The target is an integrating conjugative element protein of the TIGR03761 family, from Gammaproteobacteria, or possibly one domain of it.

Target sequence: MPGTTLFSDIRITLHTRVAARLWQAHPTGMLLCLALLRRLLRAEEADDPWAAHWLKQLRIRLNLIAHLLKQKNRRLDQAFASLPGAIHTTQVSNPSPTEFILPLALFSPPGSRLLQQLIDYDLLVRRTLLAWHLGLITQAEKRDFIATIPRLMLQVFSFVNRFRTTGVTRADVRANSPLAQMMAHKLGNLPKKMLAEIQRDDR

Starting binder, a nanobody: EVQLVESGGGLVQTGDSLRLSCAASGSVFNIYWAAWFRQAPGKQRELVARVDNNGNIDYADFAKVRFTISRDTAKQTVYLQMSSLRPEDTAVYYCAVIDTEDLYWGQGTQVTVSS

The two are predicted to dock like this:
């Protein structure tokens, strides 16, 4: 829908302080990260090989977060299954939910995945606090479940924020242009496998 | 086609105040998020302050006491009031805005604080 927006924003509610702090993290929070991801995707679409490399590395980072969320939720499922009549509600007392506004136009497949992981983390924290309050997990487990995902998400924010759009293309790399040399200096060398693919003219 | 124009920078003395402004040229847009960043020579760009359209405001630690971000929704203008300026505040200050379409950056305005 170029030129018009039928649906301009959505409301995101986070029920834990630790998840809300991730949304507002310094120097790059969720909203800025989602906007930068769109710029990264546009650069890849414009044949920028550093953007393609950044997106591959981003996928690896998001896969790790997904794995850890799944692993920790399975541990909590086992903990709650040990109770008579298993607990089915998220009854953890919320100190104060926080609302954030997200423009719909900032969504992208990797951005939506990252946003979903933050929402899933918010739920994981609520479940962790309930399990700890009920004596089903140790304090060490509680600290690990709460602290691990934010550290990785902050690394994702920082990684996305390091990328620079310059209009560089694979043709620049094949020609070893001044622009390609500058990008290698600023963002590092492309992987050797990727360089070999670029030199084959089809990649 | 949004262009951001920063103004209000300049050379000042330690202890002075400055008010930076950031306005969109052309069409008025809905600001969902606005921020000020700064970049001193040889340093990375760092967040100073940000505000969203729900009124959530956040400051870097160095800015919490001395700086105030605000916006005028009628004018679609973002401000940074800087008080008690110090030489370490010397930097190019950039405005950033997220609207319904994209993230935009201003060209930057130089702030220089002399001893």

The site combines a helical face running from target Leu31 to Arg42, a loop around His26, and strands carrying Asp9 and Glu99 to Pro103. Numbering is sequential along each chain, with no antibody scheme applied.

All structures and binding effects here are model predictions, so experiments might tell a different story. Each mutant makes one substitution in the template, meaning the best binder so far.

## Asparagine at 99

Q: Binder Asp99, in CDR3, only grazes target Pro103. Is D99N predicted to bind better or worse than the starting design?

A: Better, and it becomes the template. Asn99 grazes the same proline, so contacts do not explain the gain. Shedding a negative charge may help.

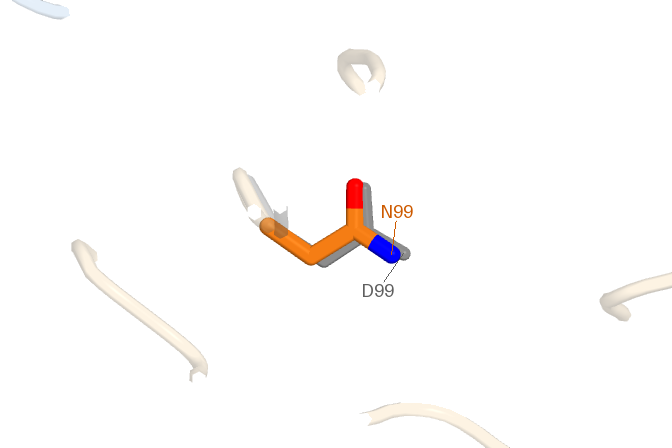
D99N, with the old side chain gray and the new one orange; target residues, blue in these close-ups, are too distant to appear here. Here and below, any dashes link polar atoms that lie close in one sampled model; the discussion ignores those that don't recur across predictions.

## Glutamate at 58

Q: Binder Asp58, in CDR2, hydrogen-bonds to target His26 and rests against it. What is the expected affinity change for D58E?

A: A large decrease, with no reliable binding pose. The charge is unchanged, so the extra methylene probably fits poorly beside the histidine.

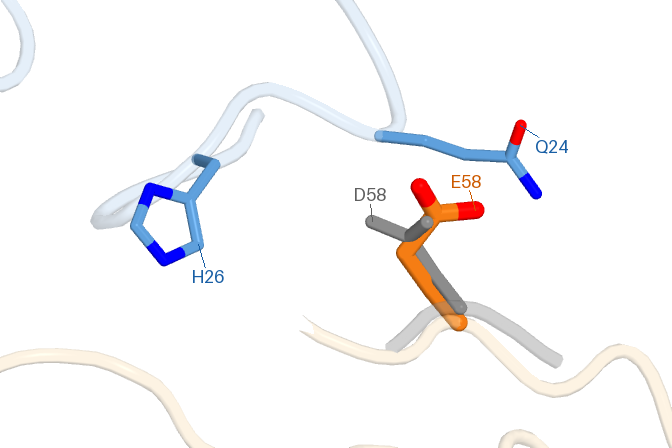
D58E beside target Gln24 and His26.

## Tyrosine at 103

Q: Binder Leu103, in CDR3, lies against target Leu32, Ala35, Leu36 and Arg39, and its backbone hydrogen-bonds to that arginine. Is L103Y a predicted gain, loss or wash?

A: A heavy loss, and the model cannot place the binder confidently. A rigid, polar-tipped ring likely suits this greasy helical patch less well than leucine.

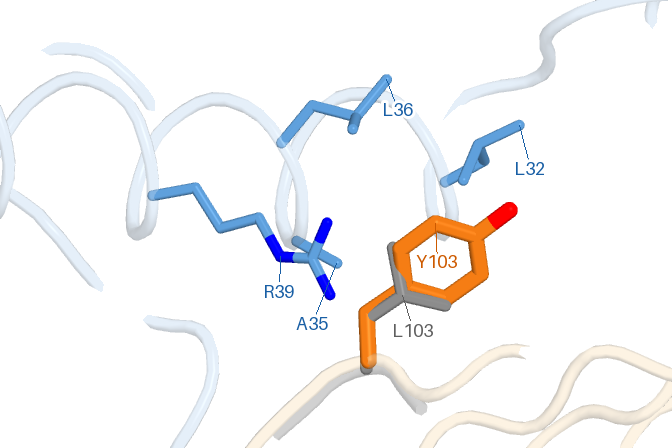
L103Y with target Leu32, Ala35, Leu36 and Arg39.

## Histidine at 54

Q: Binder Asn54, in CDR2, hydrogen-bonds to the backbone of target Glu99 and touches target Ile101. Would N54H bind better or worse in the model?

A: Worse, and its pose is uncertain. A bulkier ring may be unable to meet the strand's backbone as the small amide does.

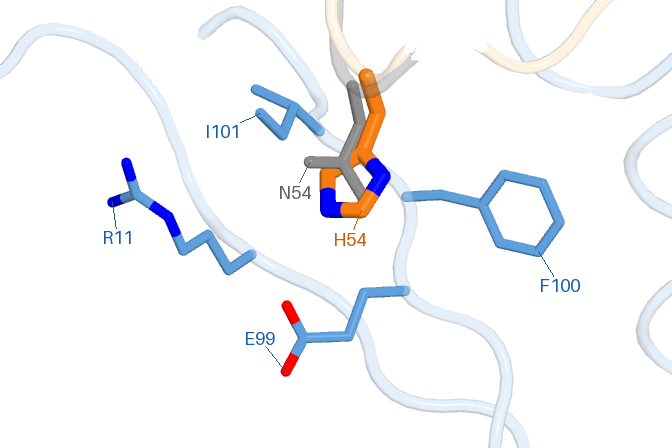
N54H near target Arg11, Glu99, Phe100 and Ile101.

## Leucine at 32

Q: Binder Tyr32, in CDR1, sits against target Asp9, Ile101 and Pro103. How is affinity expected to change with Y32L?

A: It falls, and no dependable pose emerges. Leucine stays hydrophobic but presumably lacks the ring's reach and flat face for covering these strands.

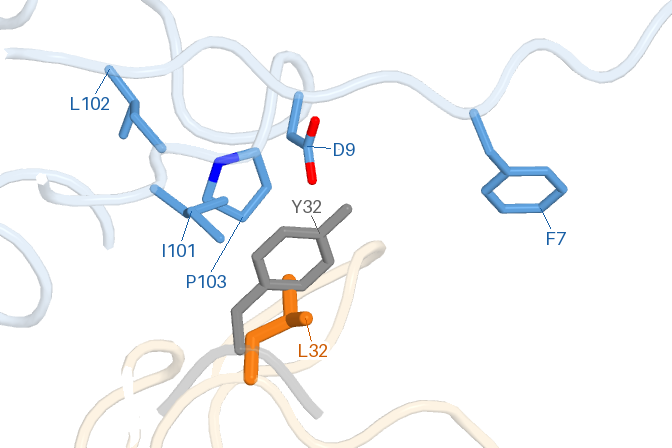
Y32L with target Phe7, Asp9, Ile101, Leu102 and Pro103.

## Histidine at 103

Q: Back to binder Leu103, against target Leu32, Ala35, Leu36 and Arg39. Is L103H a gain, loss or wash in the prediction?

A: A large loss, without a trustworthy pose. Histidine is smaller than tyrosine, so bulk alone seems an unlikely cause. Both rings suggest that this patch prefers an aliphatic side chain.

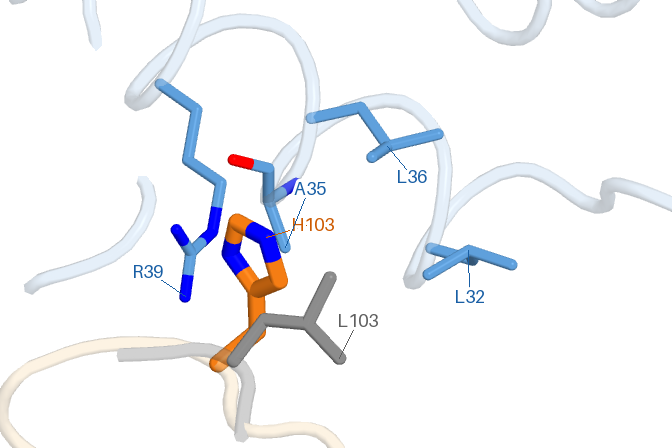
L103H with target Leu32, Ala35, Leu36 and Arg39.

## Alanine at 32

Q: Y32A trims the binder ring covering target Asp9, Ile101 and Pro103 to a methyl group. Should we expect better or worse binding?

A: Much worse, with no settled pose. The predicted drop exceeds leucine's, suggesting that the more surface this position gives up, the more it costs.

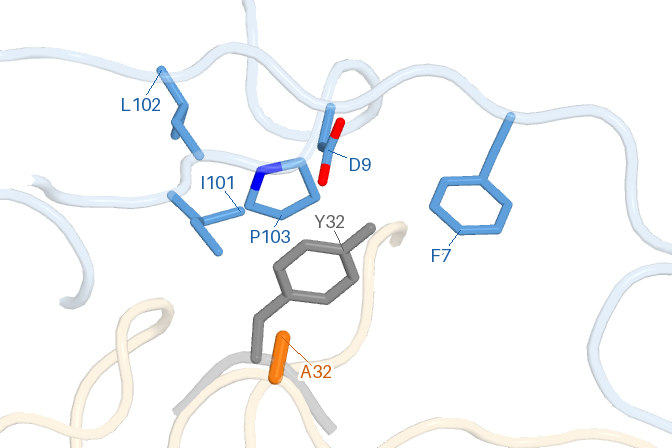
Y32A laid onto the template's pose, with target Phe7, Asp9, Ile101, Leu102 and Pro103.

## Leucine at 98

Q: Binder Ile98, in CDR3, nestles among target Leu31, Ala35 and Leu106. What affinity change is expected for I98L?

A: A steep decrease, and the binder's placement becomes uncertain. These isomers differ in where they branch, so shape probably matters, either for fitting the target or for supporting the binder's loop.

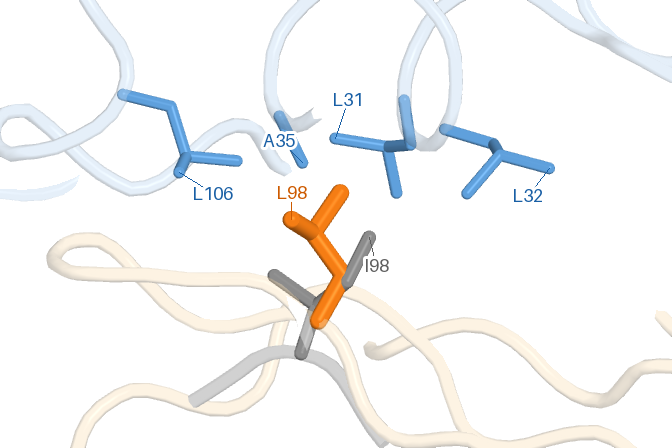
I98L laid onto the template's pose, with target Leu31, Leu32, Ala35 and Leu106.

## Glutamate at 52

Q: Binder Asp52, in CDR2, makes no lasting contact with the target. Is D52E a computed gain, loss or wash?

A: A large gain, and it joins D99N in the template. Glu52 hydrogen-bonds to target Trp23 and leans on target Leu31. Elsewhere, binder Tyr32 picks up target Leu102, while binder Leu103 lets go of target Leu36. The longer reach may help in this template, though the wider shifts could also contribute.

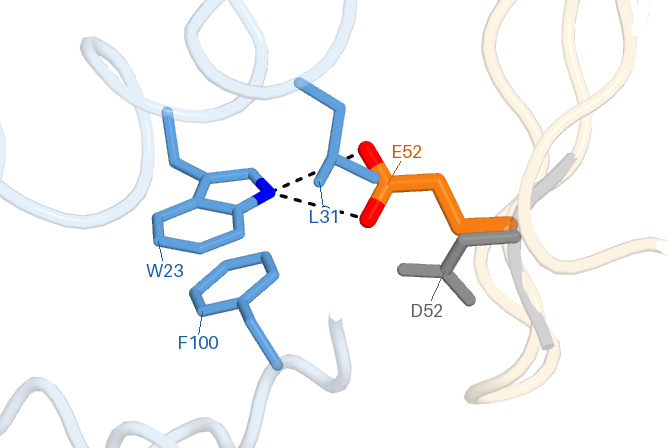
D52E with target Trp23, Leu31 and Phe100.

## Glycine at 100

Q: Binder Thr100, in CDR3, just brushes target Pro103 and Ala105. Is T100G predicted to bind better or worse?

A: Worse. Gly100 forms a backbone-to-backbone hydrogen bond with target Leu106, but binder Tyr32 loses target Leu102 and binder Leu103 loses target Ala35. Glycine may loosen the loop at the expense of packing elsewhere.

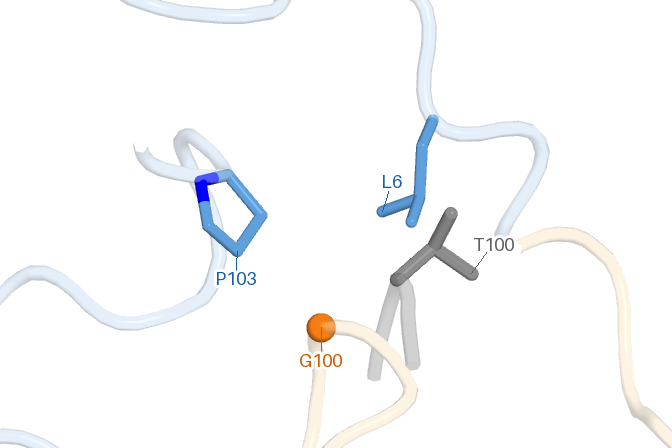
T100G near target Leu6 and Pro103.

## Threonine at 58

Q: Binder Asp58 still hydrogen-bonds to target His26 and rests on it. What should we expect of affinity with D58T?

A: No change to speak of, so the template stays. Thr58 keeps the packing without the hydrogen bond. Given glutamate's result, compactness seems more important than that bond.

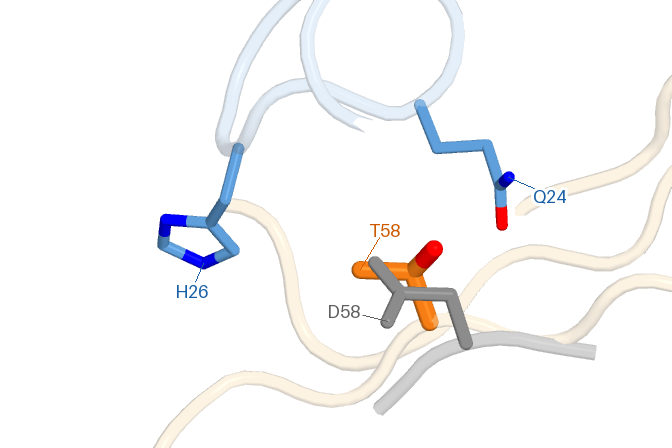
D58T beside target Gln24 and His26.

## Arginine at 30

Q: Binder Asn30, in CDR1, has no persistent partner on the target. Is N30R a predicted gain, loss or wash?

A: A gain, and it is carried into the template. Arg30 forms a salt bridge with target Asp9. Its length and positive charge likely let it use an acid that asparagine could not.

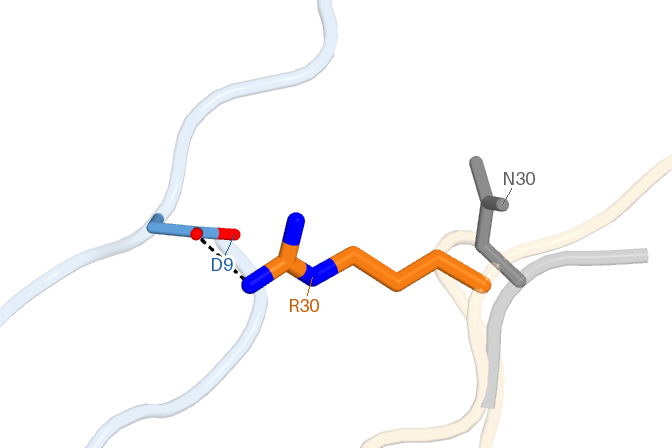
N30R with target Asp9.

## Asparagine at 58

Q: D58N removes the charge from binder Asp58, the hydrogen-bond partner of target His26. Does the model have it binding better or worse?

A: Neither; it is about the same, and is not kept. Asn58 preserves the hydrogen bond, so the negative charge appears dispensable.

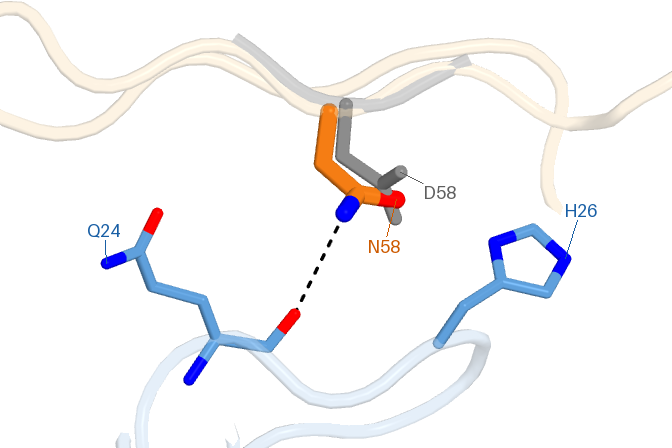
D58N beside target Gln24 and His26.

## Serine at 59

Q: Binder Tyr59, in CDR2, only skims target His26. What is the expected effect of Y59S on affinity?

A: Next to none, and the template is unchanged. Ser59 skims the same histidine, and binder Arg30 adds a contact with target Phe7. This ring probably contributes little to the interface.

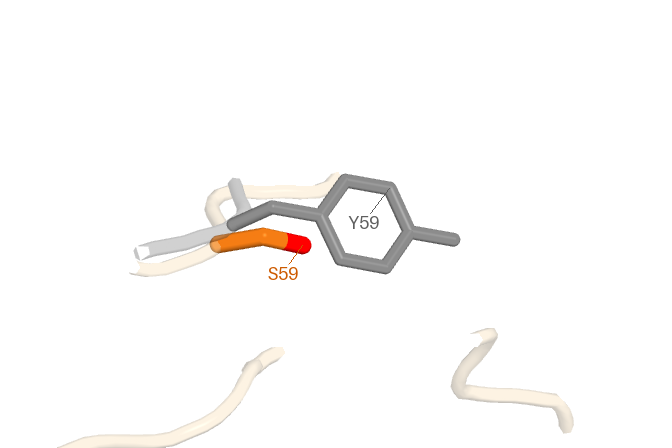
Y59S, with no target residue near enough to draw.

## Aspartate at 52

Q: Binder Glu52 hydrogen-bonds to target Trp23 and touches target Leu31. Is the reversion E52D a modelled gain, loss or wash?

A: A wash, so Glu52 stays. Asp52 loses the hydrogen bond and only grazes the leucine, so contacts do not explain the tie. Glutamate's earlier advantage may depend on context, since the template now has Arg30, but that explanation is unproven.

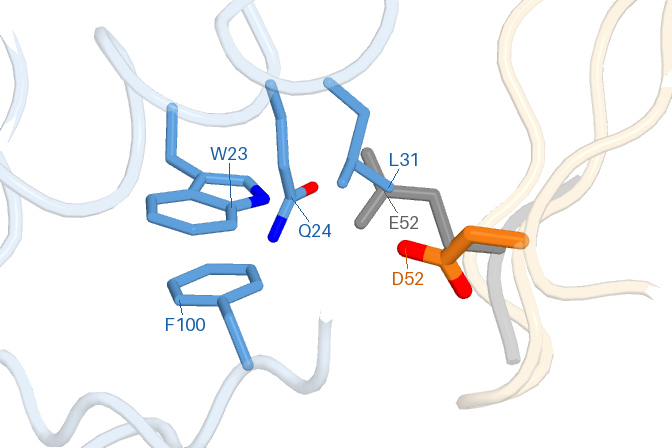
E52D with target Trp23, Gln24, Leu31 and Phe100.

## Threonine at 102

Q: Binder Asp102, in CDR3, forms salt bridges with target Arg38 and Arg42. Is D102T expected to bind better or worse?

A: Far worse. Thr102 keeps only a faint contact with target Arg42, and binder Leu103 slips off target Ala35. A neutral hydroxyl presumably cannot replace an acid facing two positive charges.

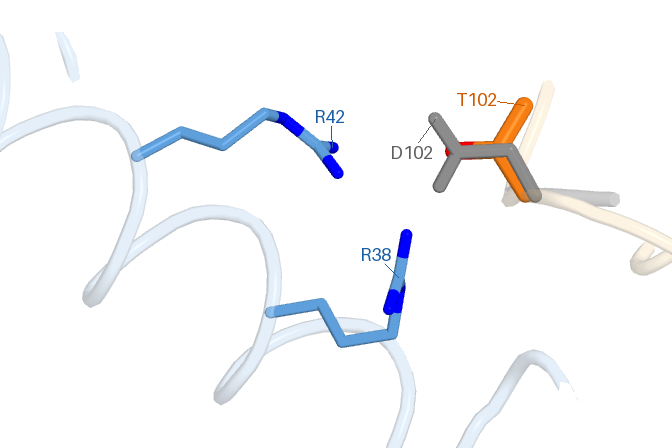
D102T with target Arg38 and Arg42.

## What the target wants

The best design is N30R+D52E+D99N, predicted to bind far better than the start, with a confidently modelled interface.

Final sequence: EVQLVESGGGLVQTGDSLRLSCAASGSVFRIYWAAWFRQAPGKQRELVARVENNGNIDYADFAKVRFTISRDTAKQTVYLQMSSLRPEDTAVYYCAVINTEDLYWGQGTQVTVSS

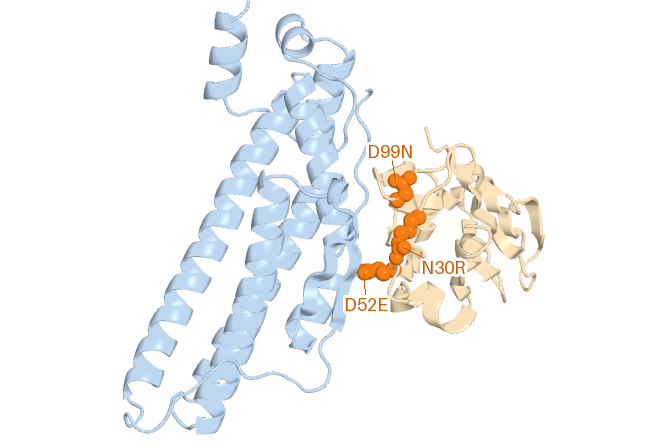
The whole final complex, with the target pale blue, the binder pale orange and the substituted side chains as orange spheres.

The predictions favor a precisely shaped hydrophobic center: binder Ile98 and Leu103 on the target's helical face, and the broad ring of binder Tyr32 across its strands. Around that center they favor complementary charges, with binder Asp102 facing target Arg38 and Arg42, and binder Arg30 reaching target Asp9.

They also favor small amides at binder positions 54 and 99, and a compact residue at 58, where aspartate, asparagine and threonine all serve. Glutamate is a reasonable choice at 52, although its advantage appears in only one of two templates. Position 59 tolerates serine. Binder Trp33 and Arg50 also make contacts, but their importance is untested.

The substitutions to avoid, by these predictions, are smaller side chains at binder position 32, histidine at 54, glutamate at 58, leucine at 98, glycine at 100, loss of the acid at 102, and polar rings at 103.